Tuning a minibinder against a Cytophagales glycoside hydrolase

The target is a glycoside hydrolase from Cytophagales, possibly a single domain of it. The binding site spans a largely hydrophobic helical stretch, neighboring strands and surrounding loops.

Target sequence: MARTYTGTPYRSGGTSTSGIDCSGLLYAAFNTVGLQMPRISWQQSEIGYEVEVDKVRPGDLLFFVPDKGKAGYISHTGIVTEVRSRADIRFIHASSSRGVREDNLFTDYFKGRFVKAVRPF

Starting minibinder, 67 residues: QEIVMKGSDYELIARIRMVDGKARINFTLYRNGRRKEVLLEADSLKTEEQARDFARRFMRALRAMLQ

Co-folded model of the target and the binder:
């Protein structure tokens, strides 16, 4: 399980554990570069502007729902680290079950849950 | 022990420690005469090499945000 420490304490507003770890990773990244970031995943998805998947670059944020093919609340997020091809976009994220890891957006699991990409500036 | 990533107006440093089988990674940014620091702790990074690989990927994302 990944844990994040910053100069300002990070706290979840709820009891869910899966979204807390991933939003904490984004919070840590933005605090490192001196940018203010909301603590909750859906609020993070509203910072900056939406980008088309074919224009995604490292540093962009990816947002996901919990269930494949279903509407829902944004429950997971990650940071793009590398665009290897149009079908291989790598991002880092924190999962409560698997910890900090890198995955490809275009695996069936993530592709089916993907909501949008955001450039947070 | 340290991973350093420099740009024209910044320096990013990751310092990695393995404590009780867990990675503790200190990320420091020096820019415009200012210092920012974040500590990340991760149970999933079991070896120093895993921690270094993660740190490099995280720093690449940070570098992109600084441009």
């Amino acid at each position: 399980m990944a844990r994040t420490y910053t100069g300002t304490p990070y706290r979840s507003g709820g009891t869910s554990t899966s979204g807390i770890d991933c939003s904490g990773l984004l919070y840590a990244a933005f605090n490192t570069v001196g940018l203010q970031m909301p603590r909750i995943s859906w609020q993070q998805s509203e910072i900056g502007y939406e980008v088309e998947v074919d224009k995604v670059r490292p540093g962009d944020l990816l947002f996901f729902v919990p269930d494949k093919g279903k509407a829902g609340y944004i429950s997971h997020t990650g940071i793009v680290t590398e665009v290897r091809s149009r079908a291989d976009i790598r991002f880092i994220h924190a999962s409560s079950s698997r910890g900090v890891r890198e995955d490809n957006l275009f695996t069936d699991y993530f592709k089916g849950r993907f909501v949008k990409a955001v450039r947070p500036f | 022990q340290e991973i350093v990533m420099k740009g024209s107006d910044y320096e990013l440093i990751a310092r990695i420690r393995m404590v009780d089988g867990k990675a503790r990674i200190n990320f420091t940014l020096y820019r415009n005469g200012r210092r920012k620091e974040v500590l990340l702790e991760a149970d999933s990074l079991k070896t120093e090499e895993q921690a270094r690989d993660f740190a490099r990927r995280f720093m690449r994302a940070l570098r992109a945000m600084l441009q």

Nothing was assayed: every structure and effect on binding is a model's prediction. Each mutant is made from, and compared with, the working design, meaning the best one so far. All substitutions are in the binder.

1. Does Met65Ile give this binder better predicted affinity than the starting design has? Yes, better affinity. In the binder's helix, Met65 lies against target Phe30, Val33, Gly59 and Ile79. Isoleucine meets target Ala29, Phe30 and Ile79 in a shifted pose. Its stiffer, branched side chain may suit this hydrophobic patch better than flexible methionine. Ile65 enters the working design.

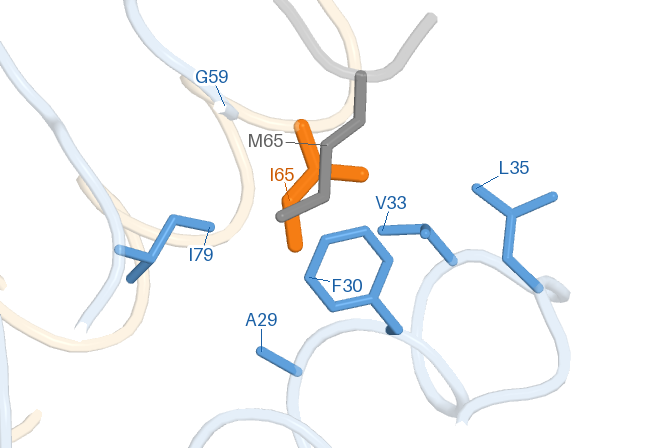
Met65Ile near target Ala29, Phe30 and Ile79, with the old side chain gray, the new one orange and target residues blue. Throughout, dashed lines are the polar contacts of just the one model drawn; only those that persist from model to model count as bonds in the text.

2. Would Leu29Phe with Ile65Val be a step backward? No, the prediction is more like standing still. Binder strand residue 29 goes from grazing target Thr32 and Val33 to resting against Ala29 and Thr32. Binder Val65 keeps target Phe30 but trades Ala29 and Ile79 for Gly59 as the pose moves. Gains and losses may cancel, and neither substitution is kept.

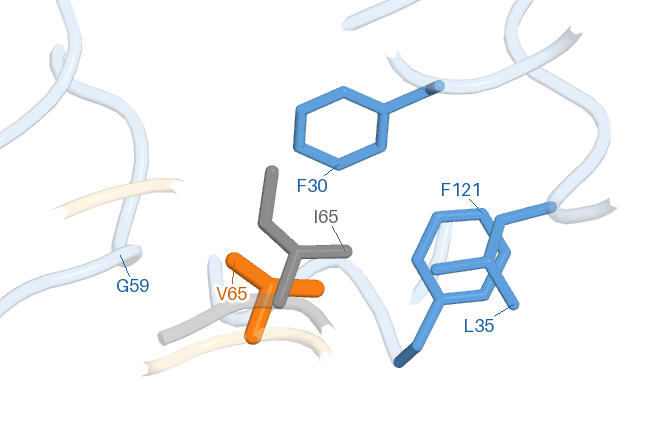
Ile65Val near target Phe30 and Gly59, with the old binder laid onto the new pose.

3. Does the Ala64Arg mutant gain or lose affinity? It loses predicted affinity. In the binder's helix, Ala64 sits against target Pro58. The mutant cannot be placed reliably, so there are no new contacts to interpret, but a long, charged side chain may not fit here. Alanine stays.

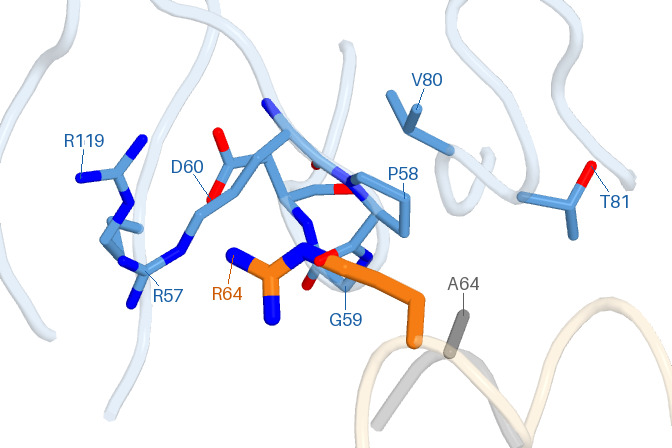
Ala64Arg laid onto the earlier design's pose, near target Arg57, Pro58 and Thr81.

4. Would the mutant with Ser44Asp and Leu62Val be a stronger or a weaker candidate? Far stronger, the model suggests. Binder loop residue 44 touches target Ser18 before and after. Binder helix residue 62 keeps target Ala29 and Thr32 but lets go of Val33. Binder Leu29 and Arg57 now settle against target Thr32 and Val100, respectively. The smaller valine may allow closer seating, though neither substitution can be credited alone. Both are carried forward.

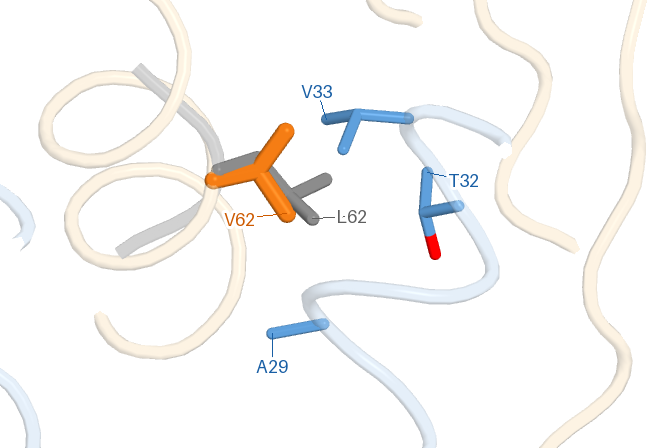
Leu62Val beside target Ala29, Thr32 and Val33.

5. Might Ala42Asn, Phe58Leu and Arg60Met together make this a weaker binder? Yes, a far weaker one in the prediction. In the binder's helix, Phe58 covers target Leu25, Ala28 and Ala29, whereas leucine reaches only Ala29. Binder residue 60 leaves target Ile92 to brush Thr81 and Glu102, binder strand residue 42 remains loosely engaged, and the pose shifts. Lost aromatic packing is a plausible but unisolated cause. All three are dropped.

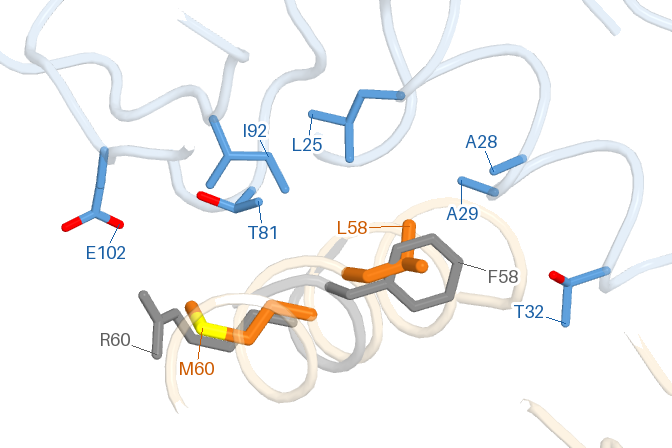
Phe58Leu and Arg60Met with target Leu25, Ala28, Ala29, Ile92 and Glu102.

6. Do Val38Ala and Leu39Pro give better affinity than the working design has? No, about equal predicted affinity. On the binder's fourth strand, alanine still reaches target Thr32, but proline loses leucine's contact with target Tyr5. The pose moves and binder Arg60 forms a salt bridge with target Glu102, perhaps compensating. Neither is adopted.

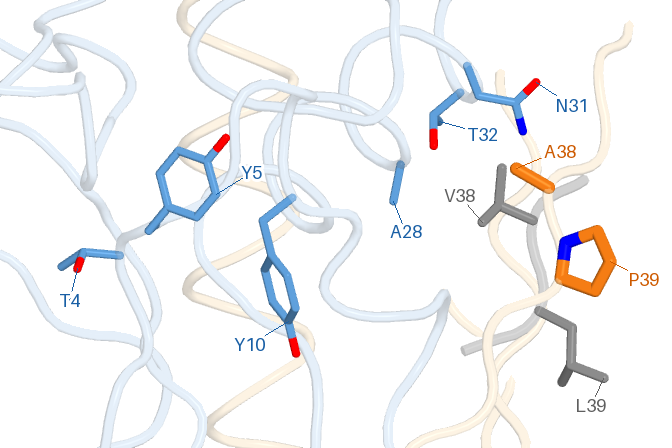
Val38Ala and Leu39Pro near target Tyr5, Asn31 and Thr32.

7. Would Leu12Asn with Ile65Val be a step backward? Yes, predicted binding worsens greatly. Binder Leu12, on the second strand, only skims target Thr32, while binder Ile65 nestles among target Ala29, Phe30, Val33 and Ile79. No dependable pose emerges for the mutant. Since valine was tolerated in mutant 2, polar asparagine may be disturbing the binder's fold, but the backgrounds differ. Both are discarded.

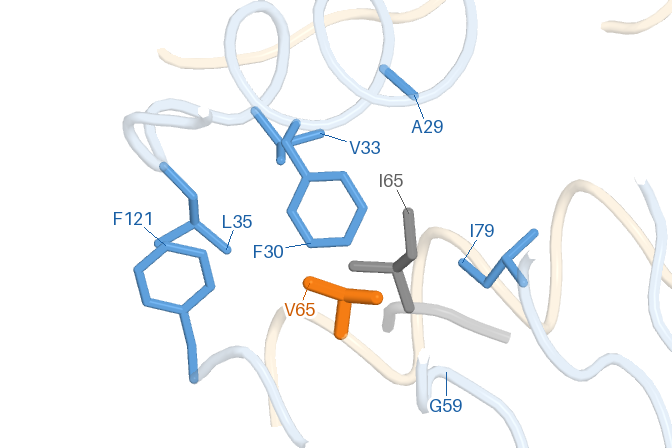
Ile65Val with target Ala29, Phe30, Val33 and Ile79.

8. Does the mutant with Leu39Asp and Arg57Glu gain or lose affinity? Neither; computed affinity is essentially unchanged. Binder residue 39 loosens its hold on target Tyr5. Binder helix residue 57 stays against target Val100 but loses its hydrogen bond to that backbone. In the shifted pose, binder Arg60 again pairs with target Glu102, possibly offsetting these losses. The working design stands.

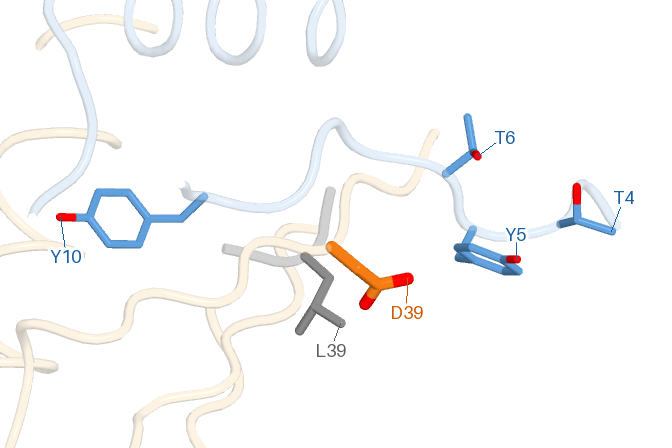
Leu39Asp near target Tyr5, Thr6 and Tyr10.

9. Would Glu41Arg, Ala64Val and Leu66Ile make a stronger or a weaker candidate? Neither; it seems equivalent in the model. Binder strand residue 41 remains marginal, and binder helix residue 66 keeps target Val33. As the pose adjusts, binder Val64 retains target Pro58 and exchanges Thr81 for Gly59 and Ile79. Modest hydrophobic changes at this end of the helix appear tolerable. Nothing is carried forward.

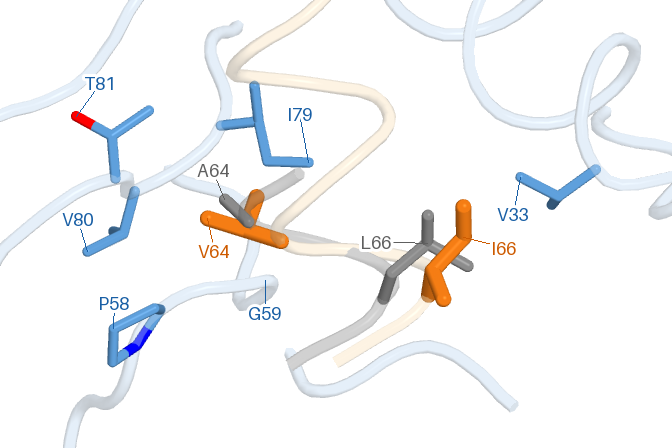
Ala64Val and Leu66Ile with target Val33, Pro58, Gly59 and Ile79.

10. Could Lys36Leu with Ile65Val weaken this binder? Yes, it is predicted to be much weaker. Binder strand residue 36 moves from target Thr32 to Val33, binder Val65 loses target Ala29 and Ile79, and the pose changes. Valine may underfill the patch, but given mutant 2, replacing lysine could matter too. Neither is kept.

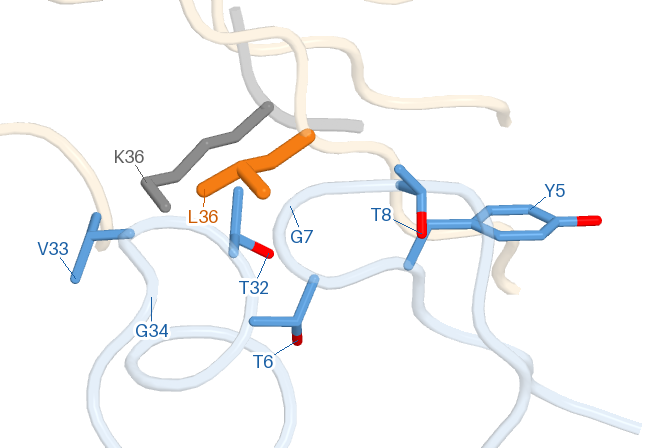
Lys36Leu near target Tyr5, Thr32 and Val33.

11. Does Lys22Arg give better affinity than the working design has? No, the modelled affinity is about equal. Lys22, on the binder's third strand, has no lasting target contact. Arginine lies near target Arg11, a like charge, while binder Arg60 bridges to target Glu102. These effects may be small or may cancel. Lysine stays.

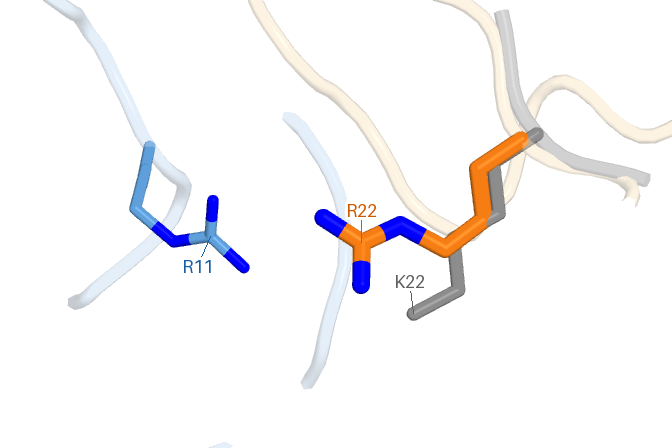
Lys22Arg beside target Arg11.

12. Would Glu37Ser set this binder back? No, predicted binding stands still. Glu37, on the binder's fourth strand, makes no consistent contact, and serine merely brushes target Thr6, so neither side chain appears to contribute much. Glutamate is retained.

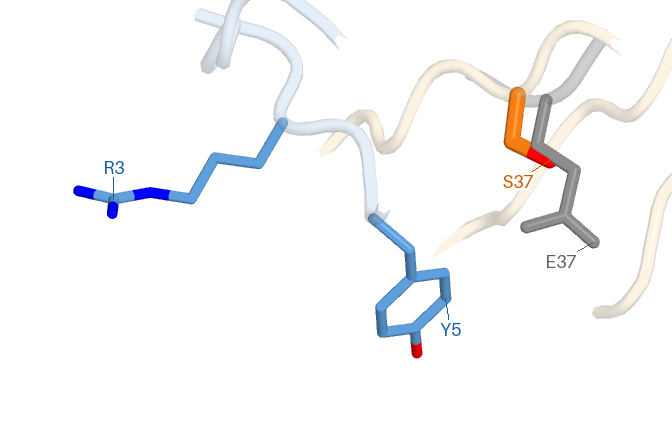
Glu37Ser near target Arg3 and Tyr5.

13. Does the mutant with Glu41Leu, Asp44Ala and Ala61Val gain or lose affinity? Neither, by prediction. Binder residue 41 goes from grazing target Tyr10 to a backbone-to-backbone hydrogen bond with it. Binder Ala44 keeps target Ser18 and adds Thr17, while binder helix residue 61, formerly in light contact, presses against target Ala29, Ile79 and Ile92. Salt bridges also form with target Arg11 and Glu102. These richer contacts do not explain the flat outcome, and the mutant is set aside.

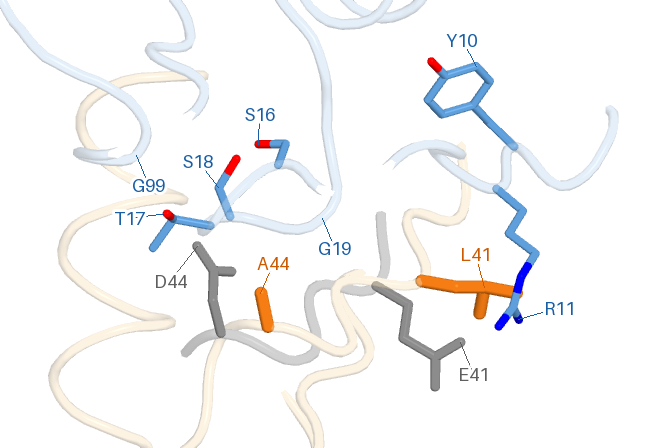
Asp44Ala and Glu41Leu with target Tyr10, Thr17 and Ser18.

14. Would Val38Gln make a stronger or a weaker candidate? Neither; it is computed to be equivalent. Glutamine preserves valine's contact with target Thr32 and adds a hydrogen bond to target Asn31 in a shifted pose. That bond may only repay the cost of shedding water. Valine remains.

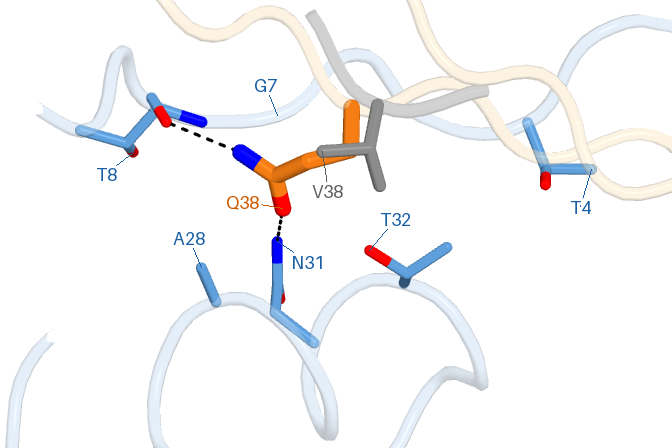
Val38Gln beside target Asn31 and Thr32.

15. Might Arg60Lys make this a weaker binder? Not weaker, just equivalent in the prediction. Lysine keeps arginine's contact with target Ile92 and, as the pose moves, adds target Thr81 and a salt bridge to Glu102. This bridge keeps appearing without a net benefit, perhaps because water competes for both charges. Arginine stays.

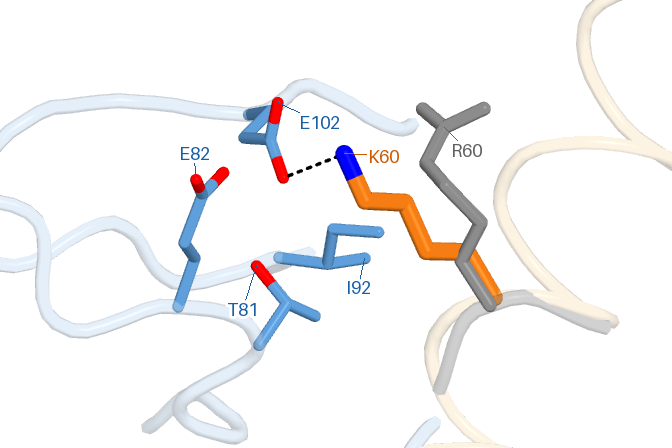
Arg60Lys with target Thr81, Ile92 and Glu102.

16. Do Lys36Arg, Ala42Leu and Asp44Asn give better affinity than the working design has? Yes, better predicted affinity. Binder residue 36 leaves target Thr32 to lie against Tyr5 and Gly34 and hydrogen-bond to the Asn31 backbone. Binder residue 42, which only skimmed target Ser18, now covers Gly19 and Ile20. Binder Asn44 keeps target Ser18 and adds a hydrogen bond to its backbone. Hydrogen-bond donors and extra hydrophobic reach probably suit this loop-rich surface, though their shares are unknown. All three join the working design.

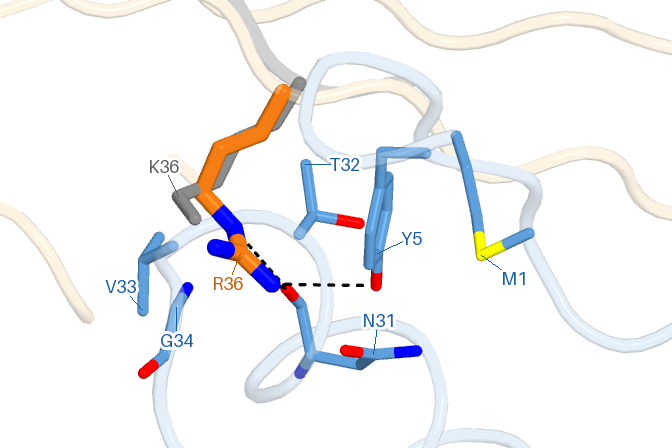
Lys36Arg with target Tyr5, Asn31 and Gly34.

17. Would Glu37Pro, Leu42Ala and Asn44Ser be a step backward? Yes, modelled binding worsens. Binder Ala42 loses target Ile20 and scarcely reaches Gly19, and binder Ser44 loses the hydrogen bond to target Ser18. Binder residue 37 stays peripheral, while binder Arg36 slips off target Gly34. Thinner loop contacts are a likely cause, although proline may also distort the strand. None is kept.

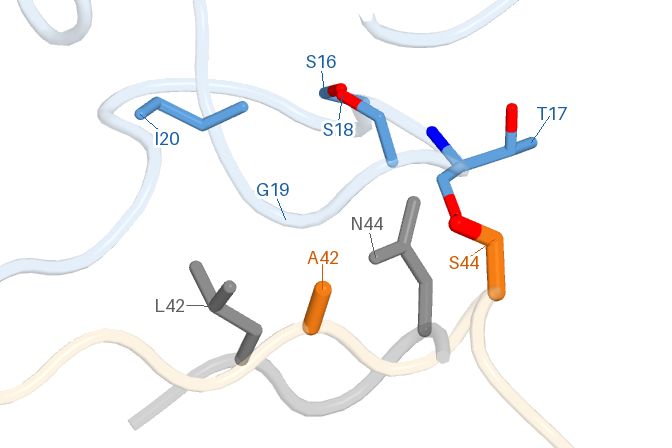
Asn44Ser and Leu42Ala near target Ser18, Gly19 and Ile20.

18. Does the Ala64Trp mutant gain or lose affinity? It loses a great deal of predicted affinity. Alanine fits against target Pro58 and Thr81, whereas tryptophan retains only Pro58. The pose shifts, taking binder Asn44 from target Ser18 to Arg98 and binder Phe54 away from target Ile20. The bulky ring seems to lever the binder out of position. Alanine stays.

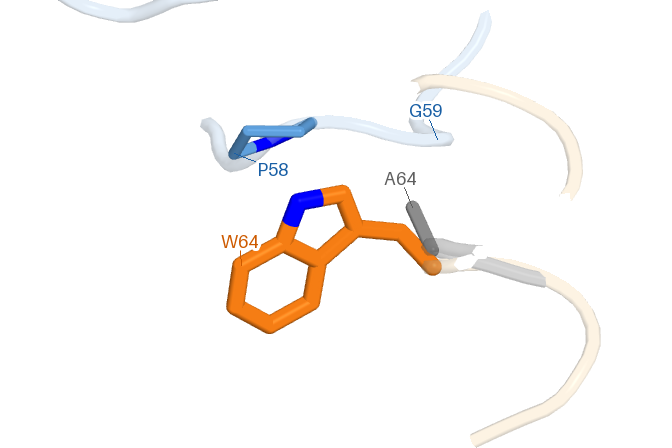
Ala64Trp near target Pro58 and Gly59, with the old binder laid onto the new pose.

The best design overall is mutant 16, which differs from the start by Lys36Arg, Ala42Leu, Ser44Asn, Leu62Val and Met65Ile. It is predicted to bind far better than the starting design, and its interface is modelled with confidence.

Final sequence: QEIVMKGSDYELIARIRMVDGKARINFTLYRNGRRREVLLELDNLKTEEQARDFARRFMRAVRAILQ

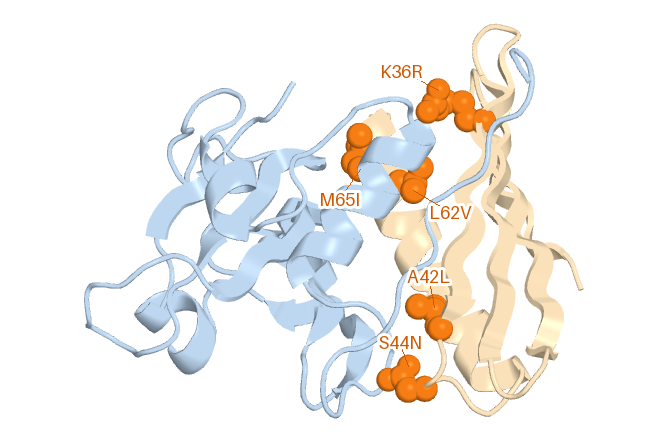
The whole final complex, with the target pale blue, the binder pale orange and side chains that differ from the start as orange spheres.

The predictions favor a binder helix that lays well-fitted hydrophobic side chains over the target's helical stretch. That means aromatic Phe58 over target Leu25, Ala28 and Ala29, compact Val62 against target Ala29 and Thr32, and Ile65 among target Ala29, Phe30, Val33 and Ile79. Only Met65Ile improves the prediction as a lone substitution. Binder position 64, facing target Pro58, is best kept small: alanine, or perhaps valine.

Along the binder's fourth strand and the following loop, the predictions favor Arg36, Leu42 and Asn44 as a group, supplying hydrogen bonds to the target backbone at Asn31 and Ser18 and hydrophobic cover for target Ile20. Binder positions 22, 38, 39 and 41 appear permissive, and a salt bridge to target Glu102 brings no evident gain.

The clearest thing to avoid is a large side chain at binder position 64. Combinations that shrink binder Phe58, strip back Leu42 and Asn44, or pair Val65 with Asn12 or Leu36 also lower predicted affinity, although the blame within each remains uncertain.